The binder covered a patch on molybdopterin-guanine dinucleotide biosynthesis protein A from Thalassotalea, made up of a helix face, a neighbouring strand and loop, and the positively charged N-terminus.

Target: MRRRKPKIYGVILAGGPSSLMGEDKALLRLGDETLLDRNTRLLESLGVKEVLVCRNEEGCLHDIYENAGPMAGIHSALMKTKSAKVANTLLVMPIDMPFLDKRIMEDLLSFGNAMRCAVTYSNYQLPLYLPNSAENREFAKVVALSKEDRSIKRYLNIINSTQVNSTELDKLLSMNDKKDWQRALLSLNT

Starting minibinder, 63 residues: MKKKKKNLSKEEQKKLWEEFRKYAGLYKEFEEMEESDMSPEMIKEAQETTKKYYELIQLLIVR

Predicted structure:
Amino acid sequence: MRRRKPKIYGVILAGGPSSLMGEDKALLRLGDETLLDRNTRLLESLGVKEVLVCRNEEGCLHDIYENAGPMAGIHSALMKTKSAKVANTLLVMPIDMPFLDKRIMEDLLSFGNAMRCAVTYSNYQLPLYLPNSAENREFAKVVALSKEDRSIKRYLNIINSTQVNSTELDKLLSMNDKKDWQRALLSLNT
Amino acid sequence: MKKKKKNLSKEEQKKLWEEFRKYAGLYKEFEEMEESDMSPEMIKEAQETTKKYYELIQLLIVR
């Protein structure tokens, strides 16, 4: 009997301070939809079982550990989707990478499904293919509760993630300021 | 081609990703099949596809 495909949960990291422009990045609009709606639609197009939105709003997944940054969101998503019976996996994306598309996400998903380990693109911590193992849950907790370094980068080093080369890394450009947002509006509005 | 251990050019990486997507599609098709529904020829093709797919994966990993 062949091995079953992992059950994939989409995860959007939409929590934490939206210090850019004083606006909540998740609610910024590209055409007729918010960035949150756009990322949800992208994950749904990949055939994920469910989309979990990590955000302190009603109907969203709240952090178990407060003020612990993106690792708190990842940890809460791992806890929400843990199962003794089924190999669950997260496909995690940030809110601030507007150029992500179906192809670069499908490539990551295909690679991760074949490797069954944590996978990112070279020099990026997100998007992230993350198997929901007991070890990955425990280390997510450890990093989220760290006093010094709560970064996803440290987490990925601890769990020995695999990095993959890509020729499409311009799709992983993030929005850091208002000029980045204006550039995204110009590039993606048609 | 120079040493395969060195960093691949952008063009070489693009070709590898194109080939990876081809074999990912084939691998997914075989993954969806029951072995009892597969002929001996299909089983051999699935084994060869799996081998090539994992070879391409190794070439795409950052060292």

All structures and binding effects here were computed rather than measured, and may be mistaken.

## Design 1: helix and tail

The first design carried p.Gln13Asn + p.Ile61Ser. Gln13, in the binder's first helix, touched target Thr167, while Ile61, in its tail, lay against target Phe111, Met115 and Thr162. Computed against the start, the pair was negative for binding and was dropped. Asn13 still reached Thr167, but Ser61 only grazed the target. Lost hydrophobic packing was a plausible cause, though neither swap was tested alone.

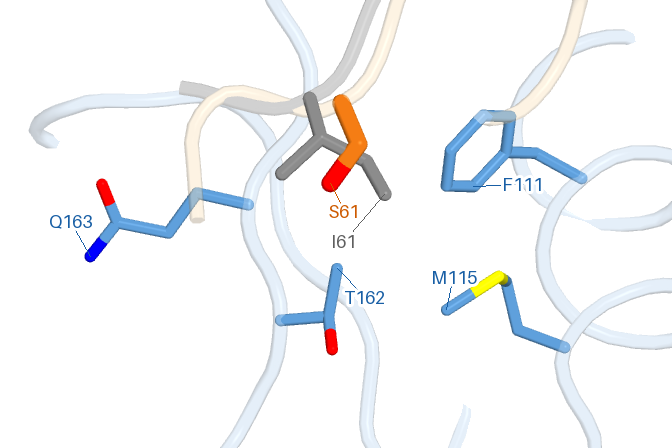
The p.Ile61Ser swap near target Phe111, Met115, Thr162 and Gln163, with the old side chain gray, the new one orange and target residues blue. Each close-up shows one of several predicted models, with close polar atoms joined by dashes; the text follows the consensus of the predictions, so the two can differ.

## Design 2: position 10

The swap p.Lys10Glu reversed a first-helix charge that just brushed target Thr167. Predicted binding was about the same, and the start remained the current lead. Glutamate was equally peripheral, so charge probably mattered little here.

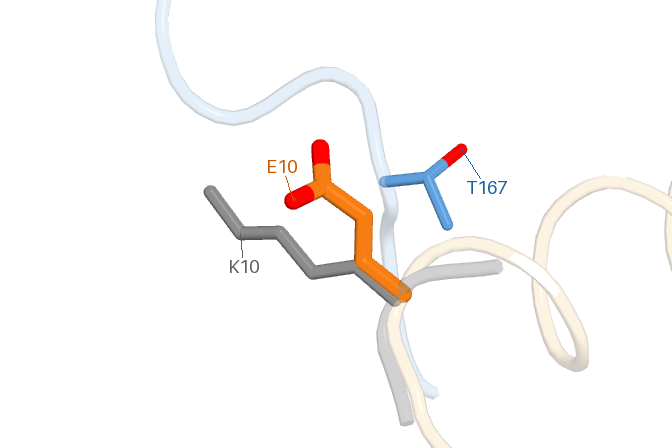
The p.Lys10Glu swap beside target Thr167.

## Design 3: positions 13 and 62

In p.Gln13Arg + p.Val62Pro, Gln13 had touched target Thr167, and Val62 had lain along target Gln163, Val164 and Asn165, hydrogen-bonding to Gln163 backbone to backbone. The pair left the modelled binder far less sticky and was discarded. No reliable bound structure emerged. Proline lacks a backbone NH and might have disrupted the pairing, but arginine could have contributed.

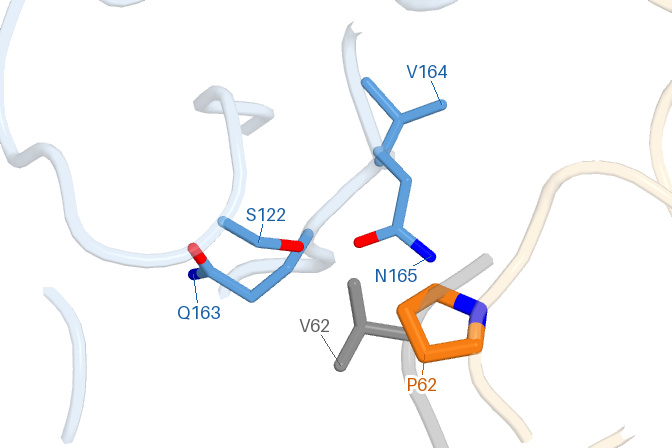
The p.Val62Pro swap near target Ser122, Gln163, Val164 and Asn165.

## Design 4: position 60

The swap p.Leu60Val altered the end of the second helix, where leucine rested on target Phe111 and its backbone bonded to Asn165. It was computed to be strongly negative for binding and was rejected. The binder's placement became uncertain. Valine, shorter and less comfortable in helices, may have upset both interactions.

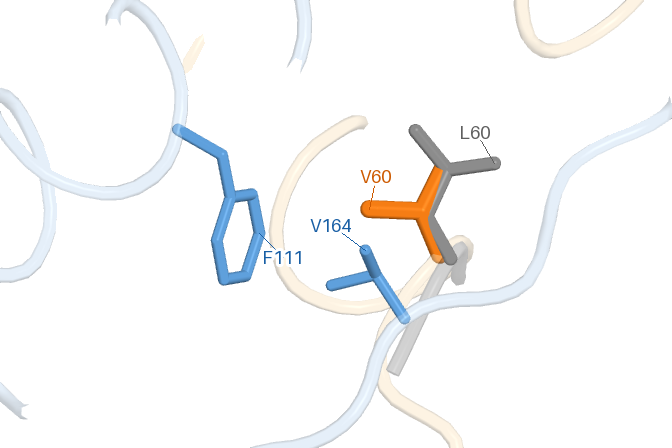
The p.Leu60Val swap near target Phe111 and Val164.

## Design 5: positions 21 and 24

Next came p.Arg21Ile + p.Ala24Tyr in the first helix. Arg21 formed salt bridges with target Asp107 and Glu168, despite lying near Arg103, and Ala24 skimmed target Ser110. The predicted outcome was a steep decline, so neither was kept. No convincing complex was obtained. Isoleucine cannot form salt bridges and tyrosine may have been too bulky; either could have been responsible.

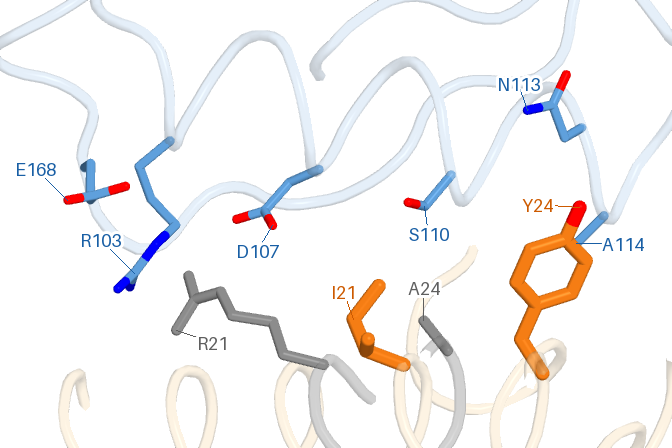
The p.Arg21Ile + p.Ala24Tyr swaps near target Arg103, Asp107, Ser110, Asn113, Ala114 and Glu168.

## Design 6: position 54

The swap p.Tyr54Phe removed a hydroxyl in the second helix, where tyrosine leaned on target Ala114 and hydrogen-bonded to its backbone. This made the binder stickier in the prediction, and the design became the current lead. Phe54 kept the packing without the bond. Perhaps that bond had not repaid the cost of taking the hydroxyl out of water.

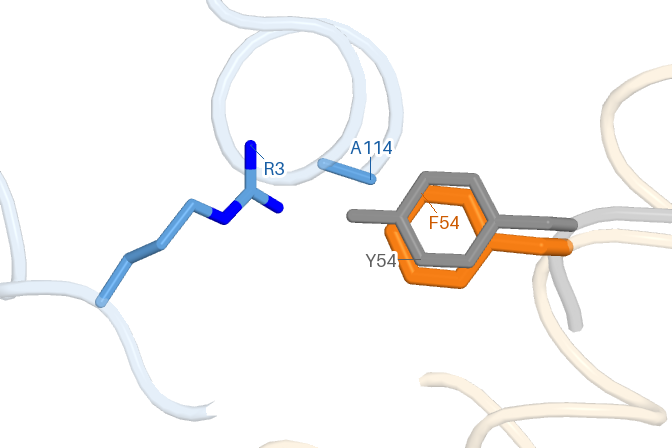
The p.Tyr54Phe swap near target Arg3 and Ala114.

## Design 7: the ring at 54

With p.Phe54Ile, the ring resting on target Ala114 gave way to a branched side chain. Computed against the current lead, this was sharply negative for binding, so Phe54 stayed. Isoleucine made no lasting contact, and the binder's Glu32 and Met33 lost bonds to the target's N-terminus. An aromatic ring's reach apparently mattered more than hydrophobicity alone.

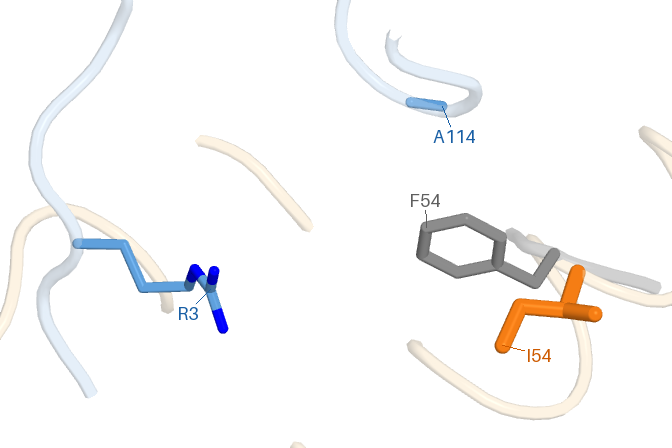
The p.Phe54Ile swap near target Arg3 and Ala114.

## Design 8: positions 20 and 60

The pair p.Phe20Leu + p.Leu60Tyr replaced residues that both pressed on target Phe111; Phe20 also touched Ser110. Predicted binding fell steeply, and the pair was dropped. No trustworthy arrangement was found. Shrinking one side chain while enlarging the other may have spoiled the fit around Phe111.

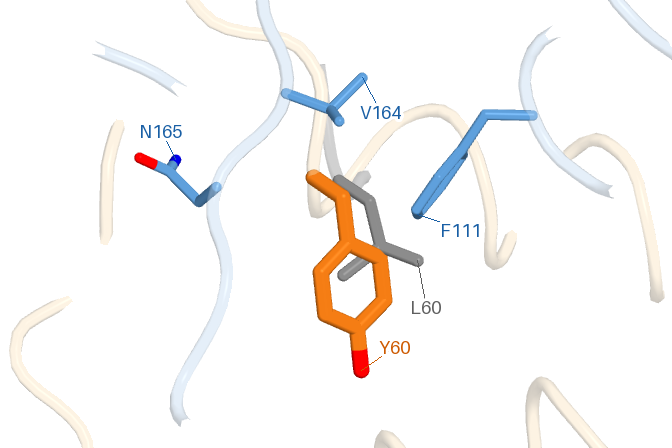
The p.Leu60Tyr swap near target Phe111, Val164 and Asn165.

## Design 9: position 17

The swap p.Trp17Tyr changed a first-helix residue nestled among target Asp107, Phe111, Tyr121, Val164, Asn165 and Ser166. The modelled binder came out stickier and took over as the current lead. Tyr17 gave up Tyr121, Val164 and Asn165, but reached Thr167 and hydrogen-bonded to Asp107 and Ser166. A smaller ring with a polar tip seemed to suit this partly polar site.

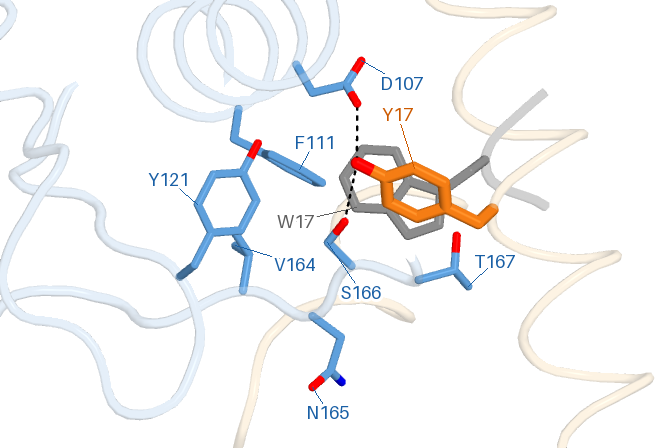
The p.Trp17Tyr swap among target Asp107, Phe111, Tyr121, Val164, Asn165, Ser166 and Thr167.

## Design 10: position 61

In p.Ile61Met, the old residue lay against target Met115 and Thr162. The computed effect was negative for binding, and Ile61 stayed. Methionine touched the same partners, so contacts did not explain the result; its flexibility may have made it costlier to hold in place.

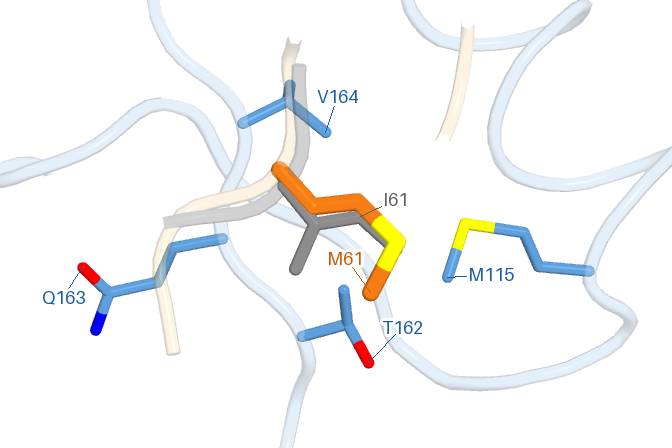
The p.Ile61Met swap near target Met115, Thr162, Gln163 and Val164.

## Design 11: position 62

Here p.Val62Pro came alone, replacing the valine that lay on target Gln163 and Val164 and paired with Gln163's backbone. The predicted outcome was a large decline, and valine was retained. Proline touched Val164 and Asn165, but the backbone bond vanished, suggesting that the tail relied on strand-like pairing.

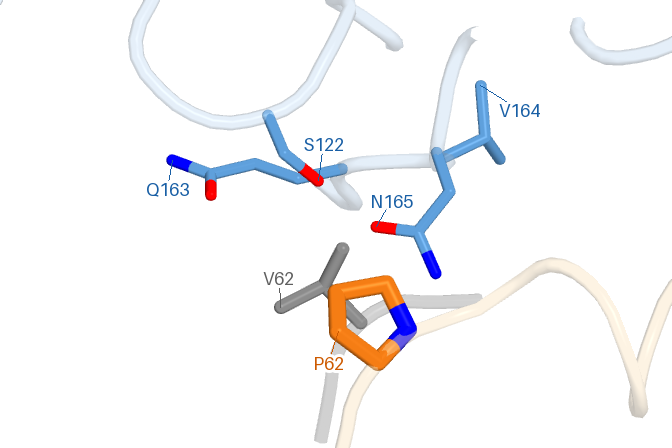
The p.Val62Pro swap beside target Ser122, Gln163, Val164 and Asn165.

## Design 12: positions 28 and 63

The pair p.Lys28Glu + p.Arg63Pro changed a first-helix residue and the binder's last one, neither in steady contact with the target. Together they made the binder stickier in the model and became the current lead. Glu28 formed a salt bridge with target Lys5, Glu32 regained its own, and Pro63 made no lasting contact. Charge complementarity was the likely reason, although the swaps were never separated.

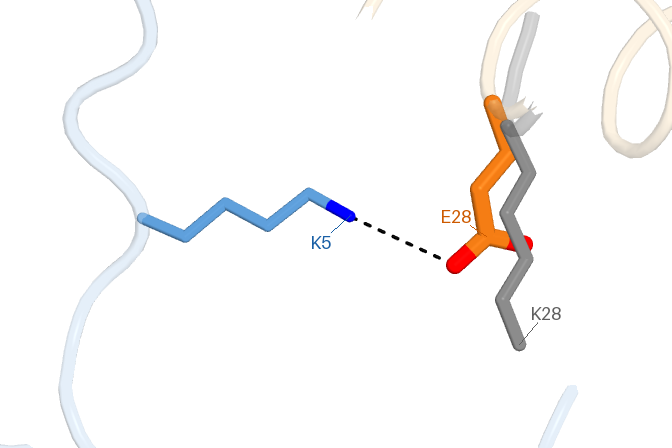
The p.Lys28Glu swap beside target Lys5.

## Design 13: position 61 again

The swap p.Ile61Met was applied to the current lead, where isoleucine still met target Met115 and Thr162. It was computed as negative for binding and set aside. Methionine kept those neighbours, while binder Tyr17 lost its bond to target Ser166. The repeat supported a preference for isoleucine's branched shape.

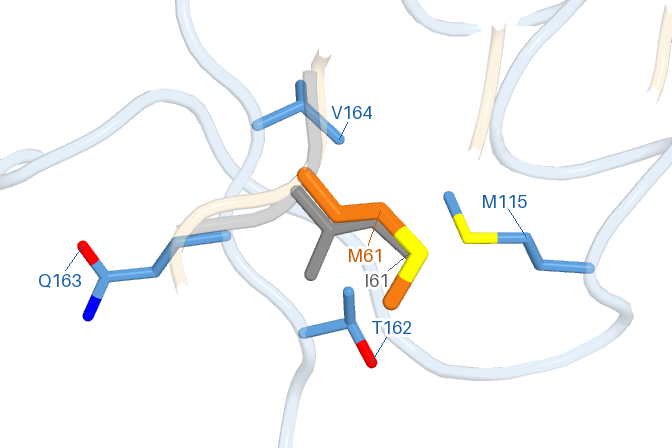
The p.Ile61Met swap near target Met115, Thr162, Gln163 and Val164.

## Design 14: positions 34 and 61

In p.Glu34Asp + p.Ile61Met, Glu34 sat between the binder's helices without a steady partner, and Ile61 touched target Met115 and Thr162. Predicted binding declined greatly, and both were discarded. Neither position changed partners, though binder Tyr17 traded its bonds to target Asp107 and Ser166 for one to Asn165's backbone. Methionine probably contributed, but the size of the drop was unexplained.

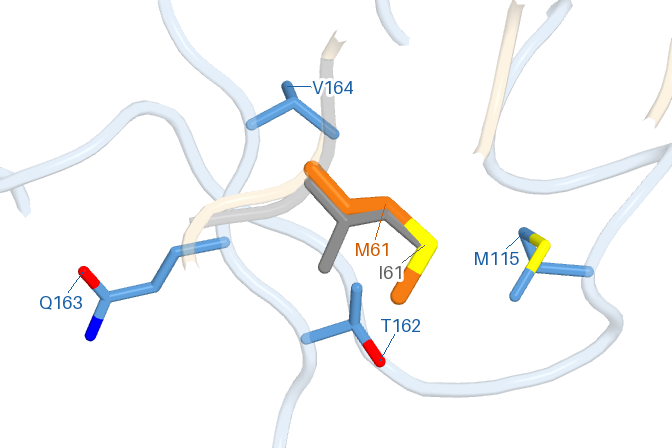
The p.Ile61Met swap near target Met115, Thr162, Gln163 and Val164.

## Design 15: position 53

The swap p.Tyr53Ile removed a second-helix ring that lay on target Ala114 and hydrogen-bonded to Ser110's backbone. The modelled binder was about as sticky as before, and the current lead stood. Ile53 scarcely reached Ala114, so the ring seemed dispensable. Binder Tyr17 switched bonds as in the previous design, suggesting that this shift alone need not be costly.

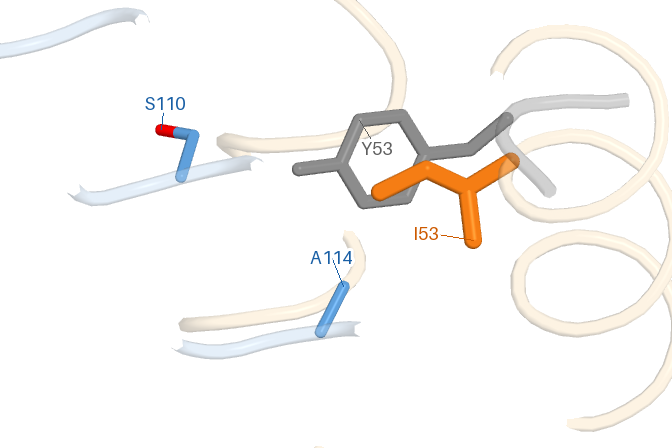
The p.Tyr53Ile swap near target Ser110 and Ala114.

## Design 16: positions 13 and 61

With p.Gln13Arg + p.Ile61Met, the old glutamine only grazed target Thr167, and isoleucine rested on Met115 and Thr162. The computed result was strongly negative for binding, and neither was kept. Arg13 lay against target Asn165 and Thr167, while Met61 kept isoleucine's partners. Arginine may have compounded methionine's penalty despite adding contact.

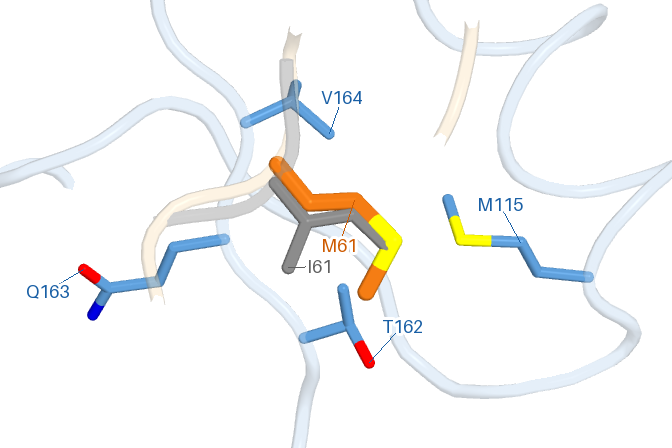
The p.Ile61Met swap near target Met115, Thr162, Gln163 and Val164.

## Design 17: position 31

The swap p.Glu31Val removed a first-helix acid that brushed target Met1, Arg2 and Arg3. The predicted outcome was a decline, so glutamate stayed. Valine only skimmed Arg3, and presumably forfeited a loose attraction to the positive N-terminus.

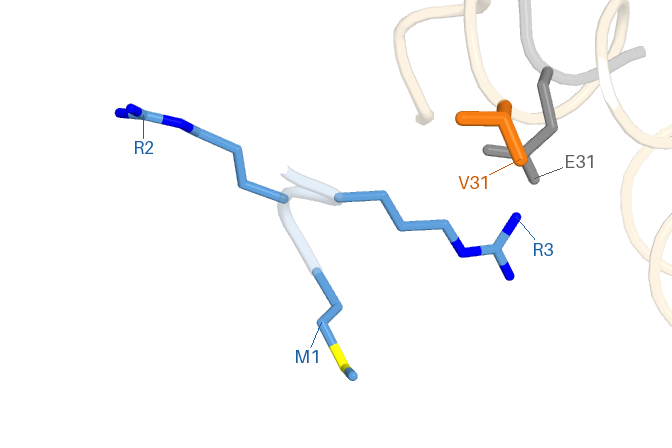
The p.Glu31Val swap near target Met1, Arg2 and Arg3.

## The best design and its lessons

Design 12 was the best overall, carrying p.Trp17Tyr + p.Lys28Glu + p.Tyr54Phe + p.Arg63Pro. It had a confidently modelled interface and was predicted to bind far better than the start.

Final sequence: MKKKKKNLSKEEQKKLYEEFRKYAGLYEEFEEMEESDMSPEMIKEAQETTKKYFELIQLLIVP

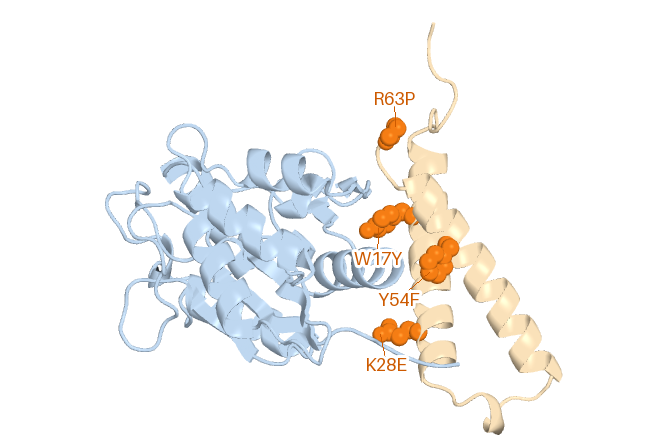
The final complex, with the target pale blue, the binder pale orange and side chains that differ from the start as orange spheres.

The predictions favored a hydrophobic core over target Phe111, Ala114 and Met115, built from binder Phe20, Phe54, Ile57, Leu60 and Ile61. Position 54 did best with a plain aromatic ring, 60 with leucine and 61 with a branched hydrophobic side chain. Around that core, the favored binder placed Tyr17 by target Asp107 and Ser166, Arg21 by Asp107 and Glu168, and acids at 28, 31 and 32 toward the N-terminus, while Val62 paired with the target's strand. Binder positions 10 and 53 tolerated the swaps tried.

The predictions argued against isoleucine at 54, valine at 31 or 60, methionine at 61 and proline at 62. Serine at 61, arginine at 13 and the swaps at 20, 21 and 24 were also suspect, but were tested only in combination.